# A nanobody against a stress-response A/B barrel protein

How can a nanobody's loops fit a site built from both helix and strand, where nonpolar side chains lie among histidines and charged groups? Covering the former without stranding the latter is the problem posed by this stress-response A/B barrel domain-containing protein from Burkholderiales.

Target sequence: MIKHIAMWRLKLDEGETRESAFAAIRSAIAAQRGRIPGLLESEAGLNFSTSSKALDVAVYTVFTDREALAAYHAHPVHMETRAKVDRYLSAGCMVDYEIG

Starting nanobody: DVQLVESGGGLVQPGGSLRLSCAASGRTFSGSTTGWFRQAPGKEREFVVAIMSSGSTVDAVSLEGRFTISRDNAKNTVYLQINSLRPEDTAVYYCASYFPPDDDPSSPGEGEFYWGQGTLVTVSS

Co-folded model of the target and the binder:
């Protein structure tokens, strides 16, 4: 199984809060459920830490194999998700690793 | 820096056709997945069509095949052909592309999405 973990800082327009942006992100991530082949689990989390090194949001996903992860990045459902959430996101990083 | 620049929008009559272009700089489309999205006034941005690195395409079922994407790797440009235009096709059209991490060991290790600024298509009734 493949773990894909992505993290971002939030970019907030006037009138937006970390909580309102996260709610939109969480909703968009949840809408992918059952629509992407080989996506086994997904989760979004809002970071409660206040360190200057802390990013704001994490999205945690699990895939059957590396091919499923590659297909996810190109999948229209994922592109629709990015269309809804991309405006909130900046400064991203990611980790991909394999487990048992 | 990566930039995507759309062009070709304008005012067209119902039943007409229009071809939009999306030119990239900083990265090449040949290894990416690129798509077209649109946003009508007061609505959420919606998926129209995408072309994968393989050259395979996927379109939104509701658009009835009226939208065709193609890629010219030599010009580093992706096109959207829109046929049988309807008033409800009026929207700002955006090009978006996922670029996987490049092979440069000094580059950040994450692939990124980039969006163009959009080009307005108006279909007069």
């Amino acid at each position: 199984m493949i773990k894909h973990i992505a993290m971002w800082r939030l970019k907030l327009d006037e009138g937006e809060t970390r909580e309102s942006a996260f709610a939109a992100i969480r909703s968009a991530i949840a809408a992918q459920r059952g629509r992407i082949p080989g996506l086994l689990e997904s989760e979004a989390g809002l970071n409660f830490s206040t360190s200057s090194k802390a990013l704001d949001v994490a999205v945690y996903t699990v895939f059957t194999d590396r091919e499923a992860l590659a297909a996810y990045h190109a999948h229209p459902v994922h592109m629709e998700t990015r269309a809804k959430v991309d405006r909130y996101l900046s400064a991203g990083c990611m980790v991909d690793y394999e487990i048992g | 820096d990566v930039q995507l620049v759309e062009s070709g929008g304008g005012l067209v009559q119902p039943g007409g056709s229009l071809r939009l272009s999306c030119a990239a700089s900083g990265r090449t489309f040949s290894g990416s997945t690129t798509g077209w999205f649109r946003q009508a006034p007061g609505k959420e941005r919606e998926f129209v069509v995408a072309i994968m690195s393989s050259g395979s395409t996927v379109d939104a079922v509701s658009l009835e095949g009226r939208f065709t994407i193609s890629r010219d790797n030599a010009k580093n440009t992706v096109y959207l052909q829109i046929n049988s235009l309807r008033p409800e096709d009026t929207a700002v059209y955006y090009c978006a592309s996922y670029f996987p991490p490049d092979d440069d060991p000094s580059s950040p290790g994450e692939g990124e999405f980039y969006w163009g600024q959009g080009t307005l298509v108006t279909v007069s009734s």

All structures and outcomes here are computed, and none has been tested experimentally. Numbering runs sequentially along each chain, with no antibody scheme. Every substitution is in the binder and is made on the running best, initially the starting nanobody, which has no reliably modelled binding position.

## CDR3 and CDR1

Problem: Is it true that G109L would leave binding unaffected?

Solution: Yes, the prediction is essentially unchanged. With either glycine or leucine at this CDR3 position, the binder finds no convincing placement. The starting design stays.

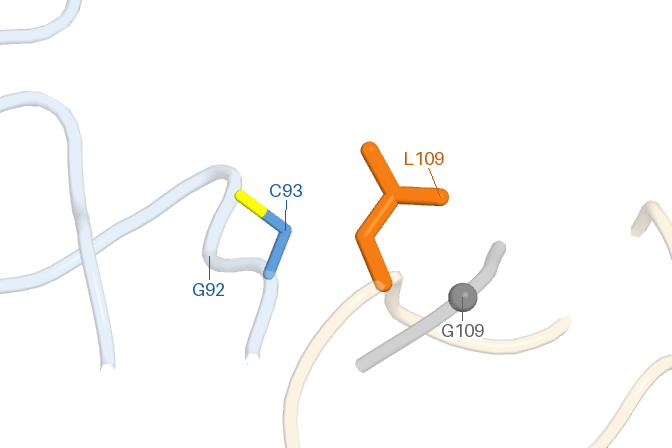
G109L near target Gly92 and Cys93, with the binders superimposed, the old side chain gray, the new one orange and target residues blue. Throughout, dashed lines are the polar contacts of just the one model drawn; only those that persist from model to model count as bonds in the text.

Problem: Predict the outcome of Y98K+F113S on complex formation.

Solution: Complex formation is predicted to be disfavoured. Two CDR3 aromatics become polar, which may remove useful nonpolar surface, but neither design has a dependable pose to confirm this. The pair is dropped.

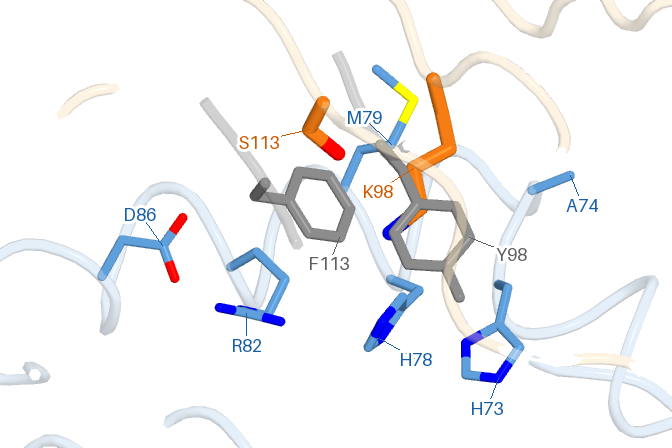
Y98K+F113S near target His73, Met79 and Arg82.

Problem: Hypothetically, would T33F+Y98F+F113Y make this binder worse or better?

Solution: Worse, by prediction, so it is discarded. CDR1 gains a ring, while a hydroxyl leaves one CDR3 aromatic and appears on another. The pose remains uncertain, so contacts offer no explanation.

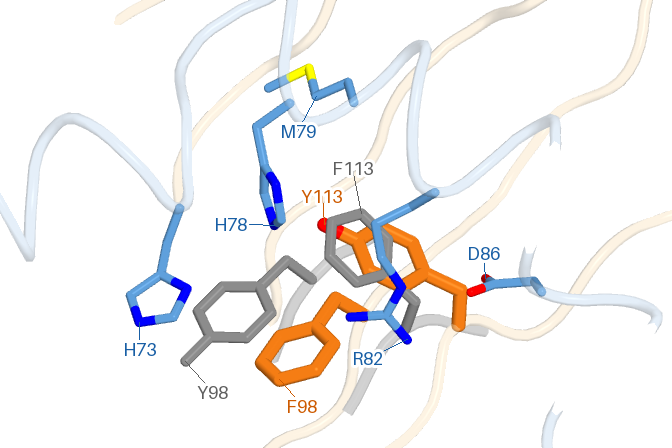
Y98F and F113Y near target His73, Met79 and Arg82.

Problem: Would S107N+F113M leave binding unaffected?

Solution: No, predicted binding rises, and this becomes the running best. A credible pose emerges, with binder Met113 against target Met79 and Arg82, while Asn107 makes no consistent contact. Flexible methionine plausibly fits this helix better than a rigid ring, though neither CDR3 substitution is tested alone.

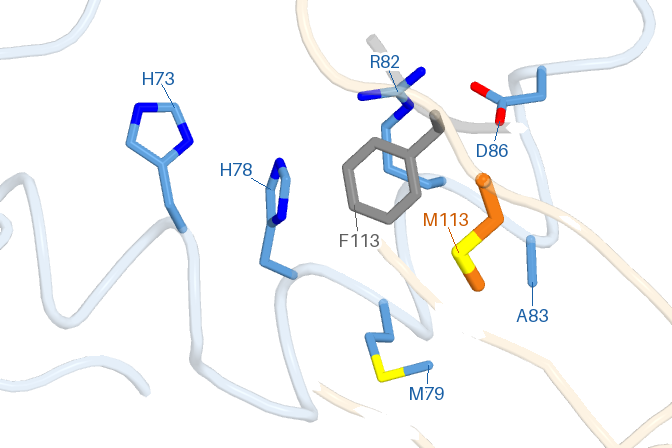
F113M near target Met79, Arg82 and Ala83.

Problem: What does T33E+E110N do to complex formation?

Solution: It is predicted to be strongly disfavoured, and the pair is dropped. Binder Thr33 had hydrogen-bonded to the backbone of target Ala74 and rested against Ala74 and Met79, whereas Glu110 had no stable contact. Now the pose dissolves. A longer, charged residue at 33 may be responsible, but the effects are not separated.

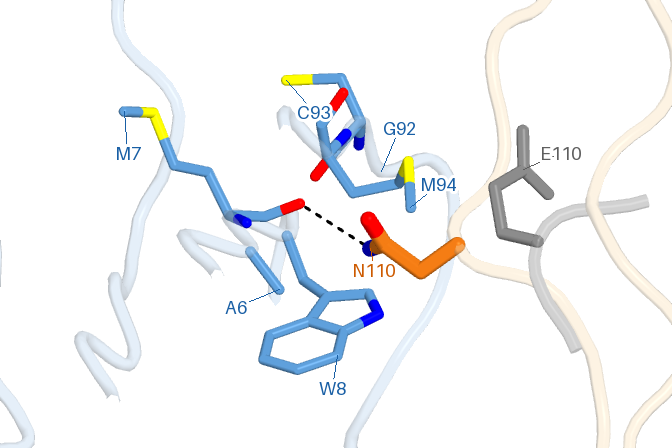
E110N near target Trp8, Gly92 and Met94.

## CDR2, CDR3 and the target's helix and strands

Problem: Would V58Y+P108G+E110W make the binder worse or better?

Solution: Much better, as modelled, and all three are kept. In CDR2, Val58 touched only target Pro76; Tyr58 lies against His75, Pro76 and Val77 and hydrogen-bonds to Arg35. In CDR3, Trp110 reaches target Trp8 and Met94, where glutamate held nothing. Position 108 has no persistent contact before or after. Both aromatics probably bury more surface, but their shares are unknown.

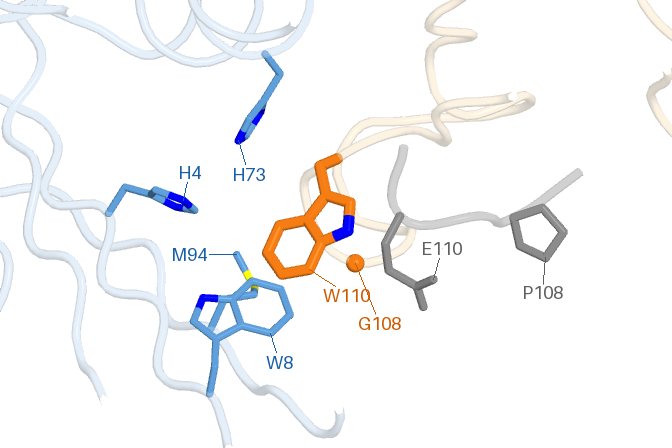
P108G and E110W, with the binders superimposed, near target His4, Trp8, His73 and Met94.

Problem: Is it true that M52I would leave binding unaffected?

Solution: No, binding is expected to drop, so Met52 stays. Both side chains meet target Pro76, but binder Tyr58 loses target His75 and Val77, and framework Phe37 loses target Glu80. Despite new contacts elsewhere, branched isoleucine may shift how CDR2 sits.

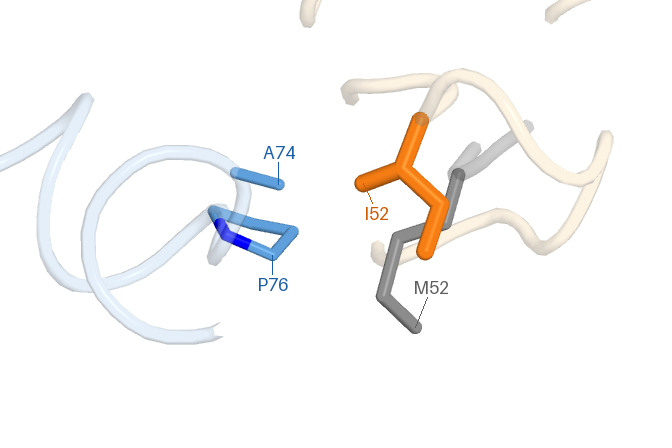
M52I near target Ala74 and Pro76.

Problem: Predict the effect of Y98L on complex formation.

Solution: Formation is predicted to be favoured, and Leu98 joins the running best. Tyrosine leaned on target His73; leucine nestles against Ala74 and Met79. Binder Ser106 gains a backbone-to-backbone hydrogen bond with target Gly92, and Trp110 trades target Met94 for His78 and Arg82. The smaller nonpolar residue seems to let CDR3 settle more snugly.

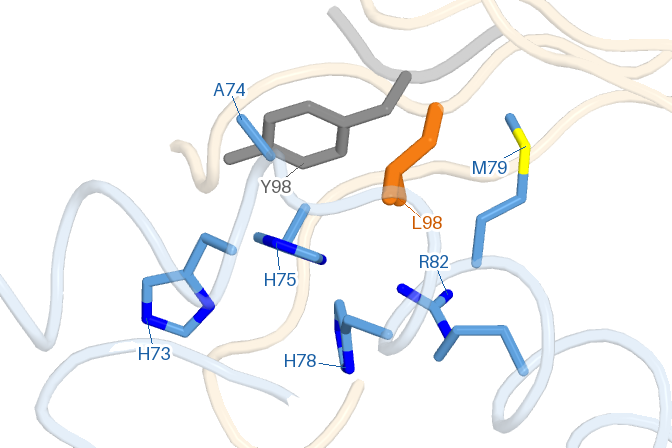
Y98L near target His73, Ala74 and Met79.

## Along the CDR3 loop

Problem: Hypothetically, would A96W+P105H+W110M weaken or strengthen binding?

Solution: Predicted binding weakens sharply, no reliable pose remains, and the variant is dropped. Binder Trp110 had contacted target Trp8, His78, Arg82, Val85 and Leu89, a spread methionine is unlikely to cover. Ala96 only grazed target Met79, and Pro105 the stretch from Gly92 to Met94, but crowding or altered loop shape there could also contribute.

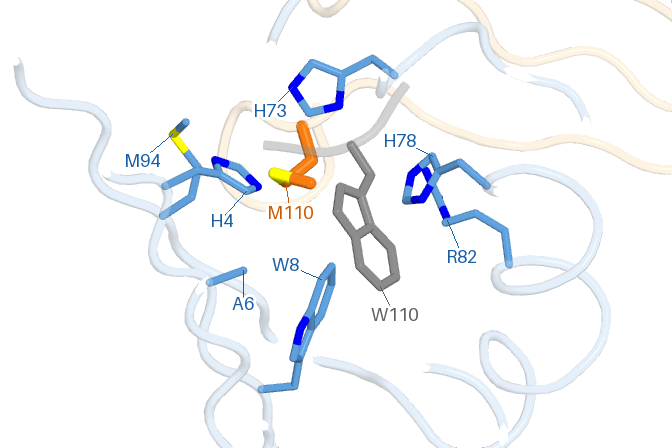
W110M near target Trp8, His78 and Arg82.

Problem: Would E112K leave binding unaffected?

Solution: Yes, the modelled outcome is about the same. Either side chain only brushes target Arg82, which probably explains why reversing the charge matters so little. The running best keeps Glu112.

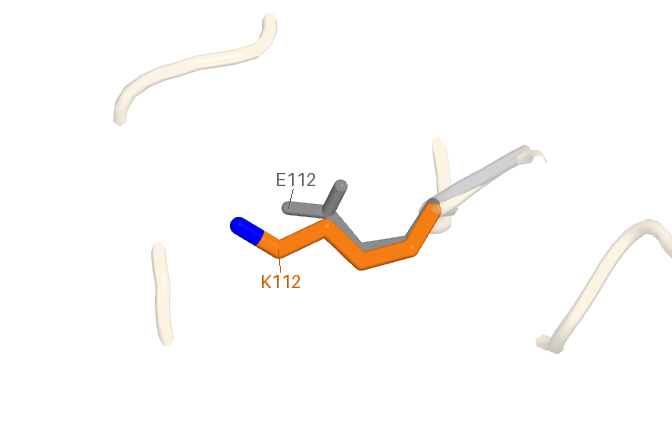
E112K, with no target residue near enough to draw.

Problem: How does G108L+G109S+E112L affect complex formation?

Solution: It is predicted to be heavily disfavoured, so none is kept. Both glycines skimmed the target, including His4 and Met94; their replacements make no lasting contact, while Leu112 still just brushes target Arg82. Binder Ser106 loses its hydrogen bond, Pro101 leaves target His73, and Trp110 exchanges target His78 for Met94. The loop may need glycine's small size or flexibility to fit here.

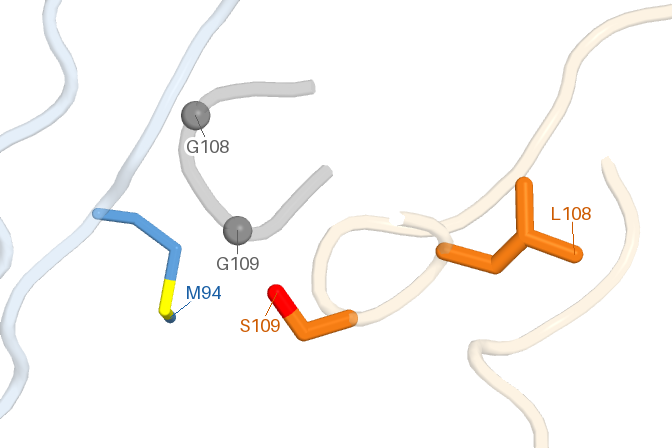
G108L and G109S, with the binders superimposed, near target Met94.

Problem: Would M52A+G108D make the binder worse or better?

Solution: Far worse in the prediction, and it is discarded. Binder Ala52 still meets target Pro76, but Asp108 only grazes target Met94. Again, binder Ser106, Pro101 and Trp110 lose their contacts with target Gly92, His73 and His78, respectively. The repetition suggests that replacing Gly108 disturbs the loop, although no variant isolates it.

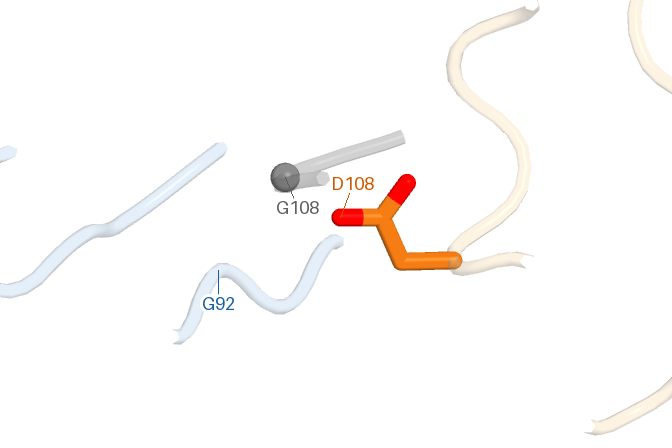
G108D, with the binders superimposed, near target Gly92.

## CDR1 and CDR3 beside the target helix

Problem: Is it true that T33R+S97P+P101R would leave binding unaffected?

Solution: No, predicted binding falls steeply, the pose becomes uncertain, and the variant is dropped. Binder Thr33 had engaged target Ala74 and Met79, Ser97 lightly touched Met79, and Pro101 rested on target His73. Long, charged arginines may not fit these spots, and proline at 97 could distort the backbone; the causes cannot be separated.

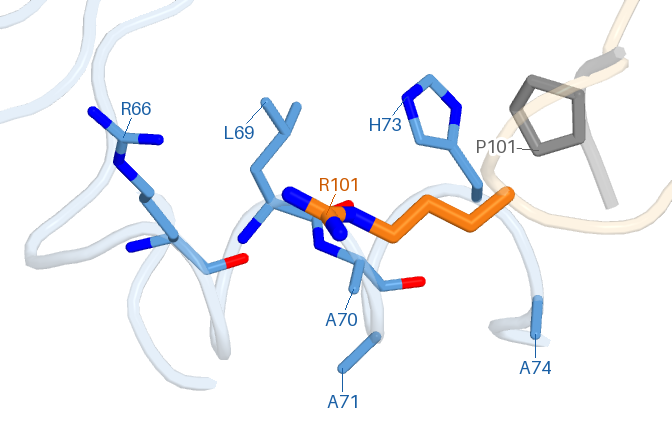
P101R, with the binders superimposed, near target Ala70, His73 and Ala74.

Problem: Predict the outcome of L98R on complex formation.

Solution: It is predicted to be disfavoured, so Leu98 stays. Arginine contacts target His73 and hydrogen-bonds to its backbone, but gives up leucine's packing on Ala74 and Met79 and brings positive charge near target Arg82. Binder Arg45 and Ser106 also lose hydrogen bonds. The new bond apparently cannot offset these costs.

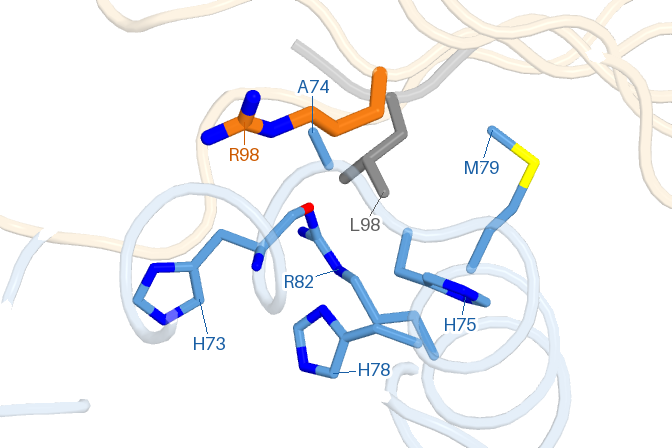
L98R near target His73, Met79 and Arg82.

Problem: Hypothetically, would T34L help or hurt binding?

Solution: Neither, according to the prediction. Threonine and leucine both make only glancing contact with target Met79, so the extra nonpolar bulk in CDR1 seems to go unused. Thr34 is retained.

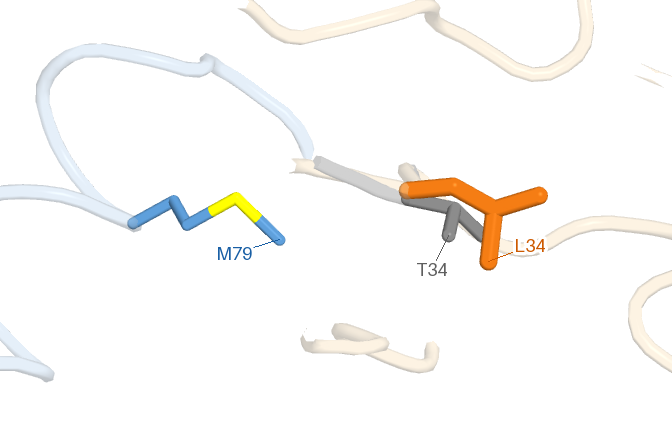
T34L near target Met79.

Problem: Would G111S leave binding unaffected?

Solution: Yes, computed binding is essentially unchanged. Serine keeps glycine's backbone hydrogen bond to target Arg82, touches target His73 and bonds to its backbone. Binder Gly109 gains hydrogen bonds too, but Arg45 and Ser106 lose theirs, and Thr33 leaves target Met79. Gains and losses appear to cancel, and Gly111 stays.

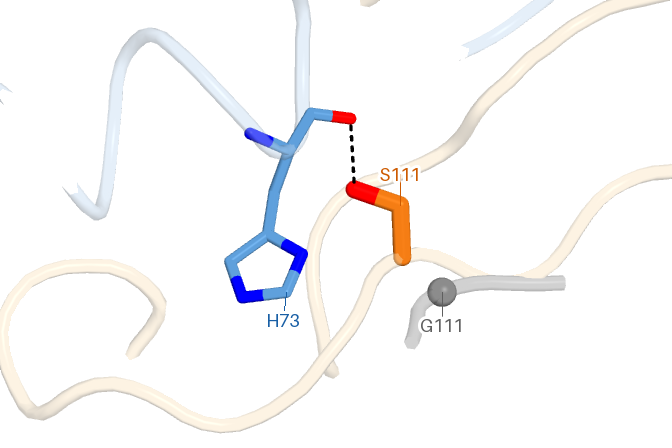
G111S near target His73.

## The whole interface

The overall best design carries V58Y+Y98L+S107N+P108G+E110W+F113M. It is predicted to bind far better than the start, with a confidently modelled interface.

Final sequence: DVQLVESGGGLVQPGGSLRLSCAASGRTFSGSTTGWFRQAPGKEREFVVAIMSSGSTYDAVSLEGRFTISRDNAKNTVYLQINSLRPEDTAVYYCASLFPPDDDPSNGGWGEMYWGQGTLVTVSS

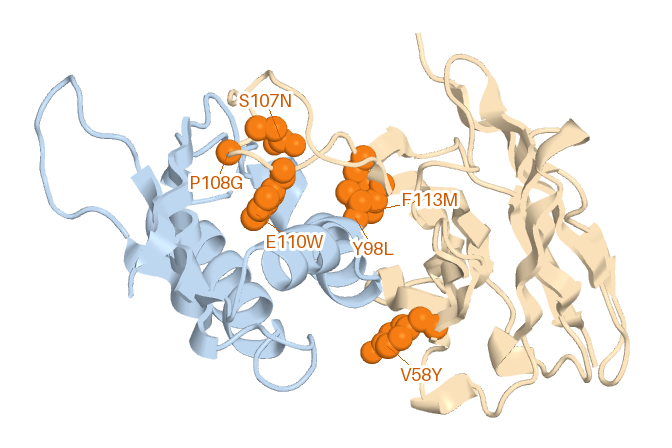
The final complex, with the target pale blue, the binder pale orange and side chains that differ from the start as orange spheres.

What does this target want? The predictions favor nonpolar cover along its helix: binder Leu98 and Met113 around target Met79, Met52 against target Pro76, and framework Phe37 and Trp115 on target Ala83. They favor large aromatics on either side, with binder Tyr58 reaching target Arg35 and His75 through Val77, and Trp110 spanning from target Trp8 to the helix. Binder Thr33, Arg45, Ser106 and Gly111 add hydrogen bonds, mostly to the target's backbone.

The predictions argue against isoleucine at binder position 52 and arginine at 98. Less certainly, because these substitutions come in combinations, they disfavor long charged residues at 33, replacing Gly108 and shrinking Trp110. Substitutions at the lightly touching positions 34 and 112 make little predicted difference when tried alone, and an extra hydrogen bond brings no expected gain when others are lost in exchange.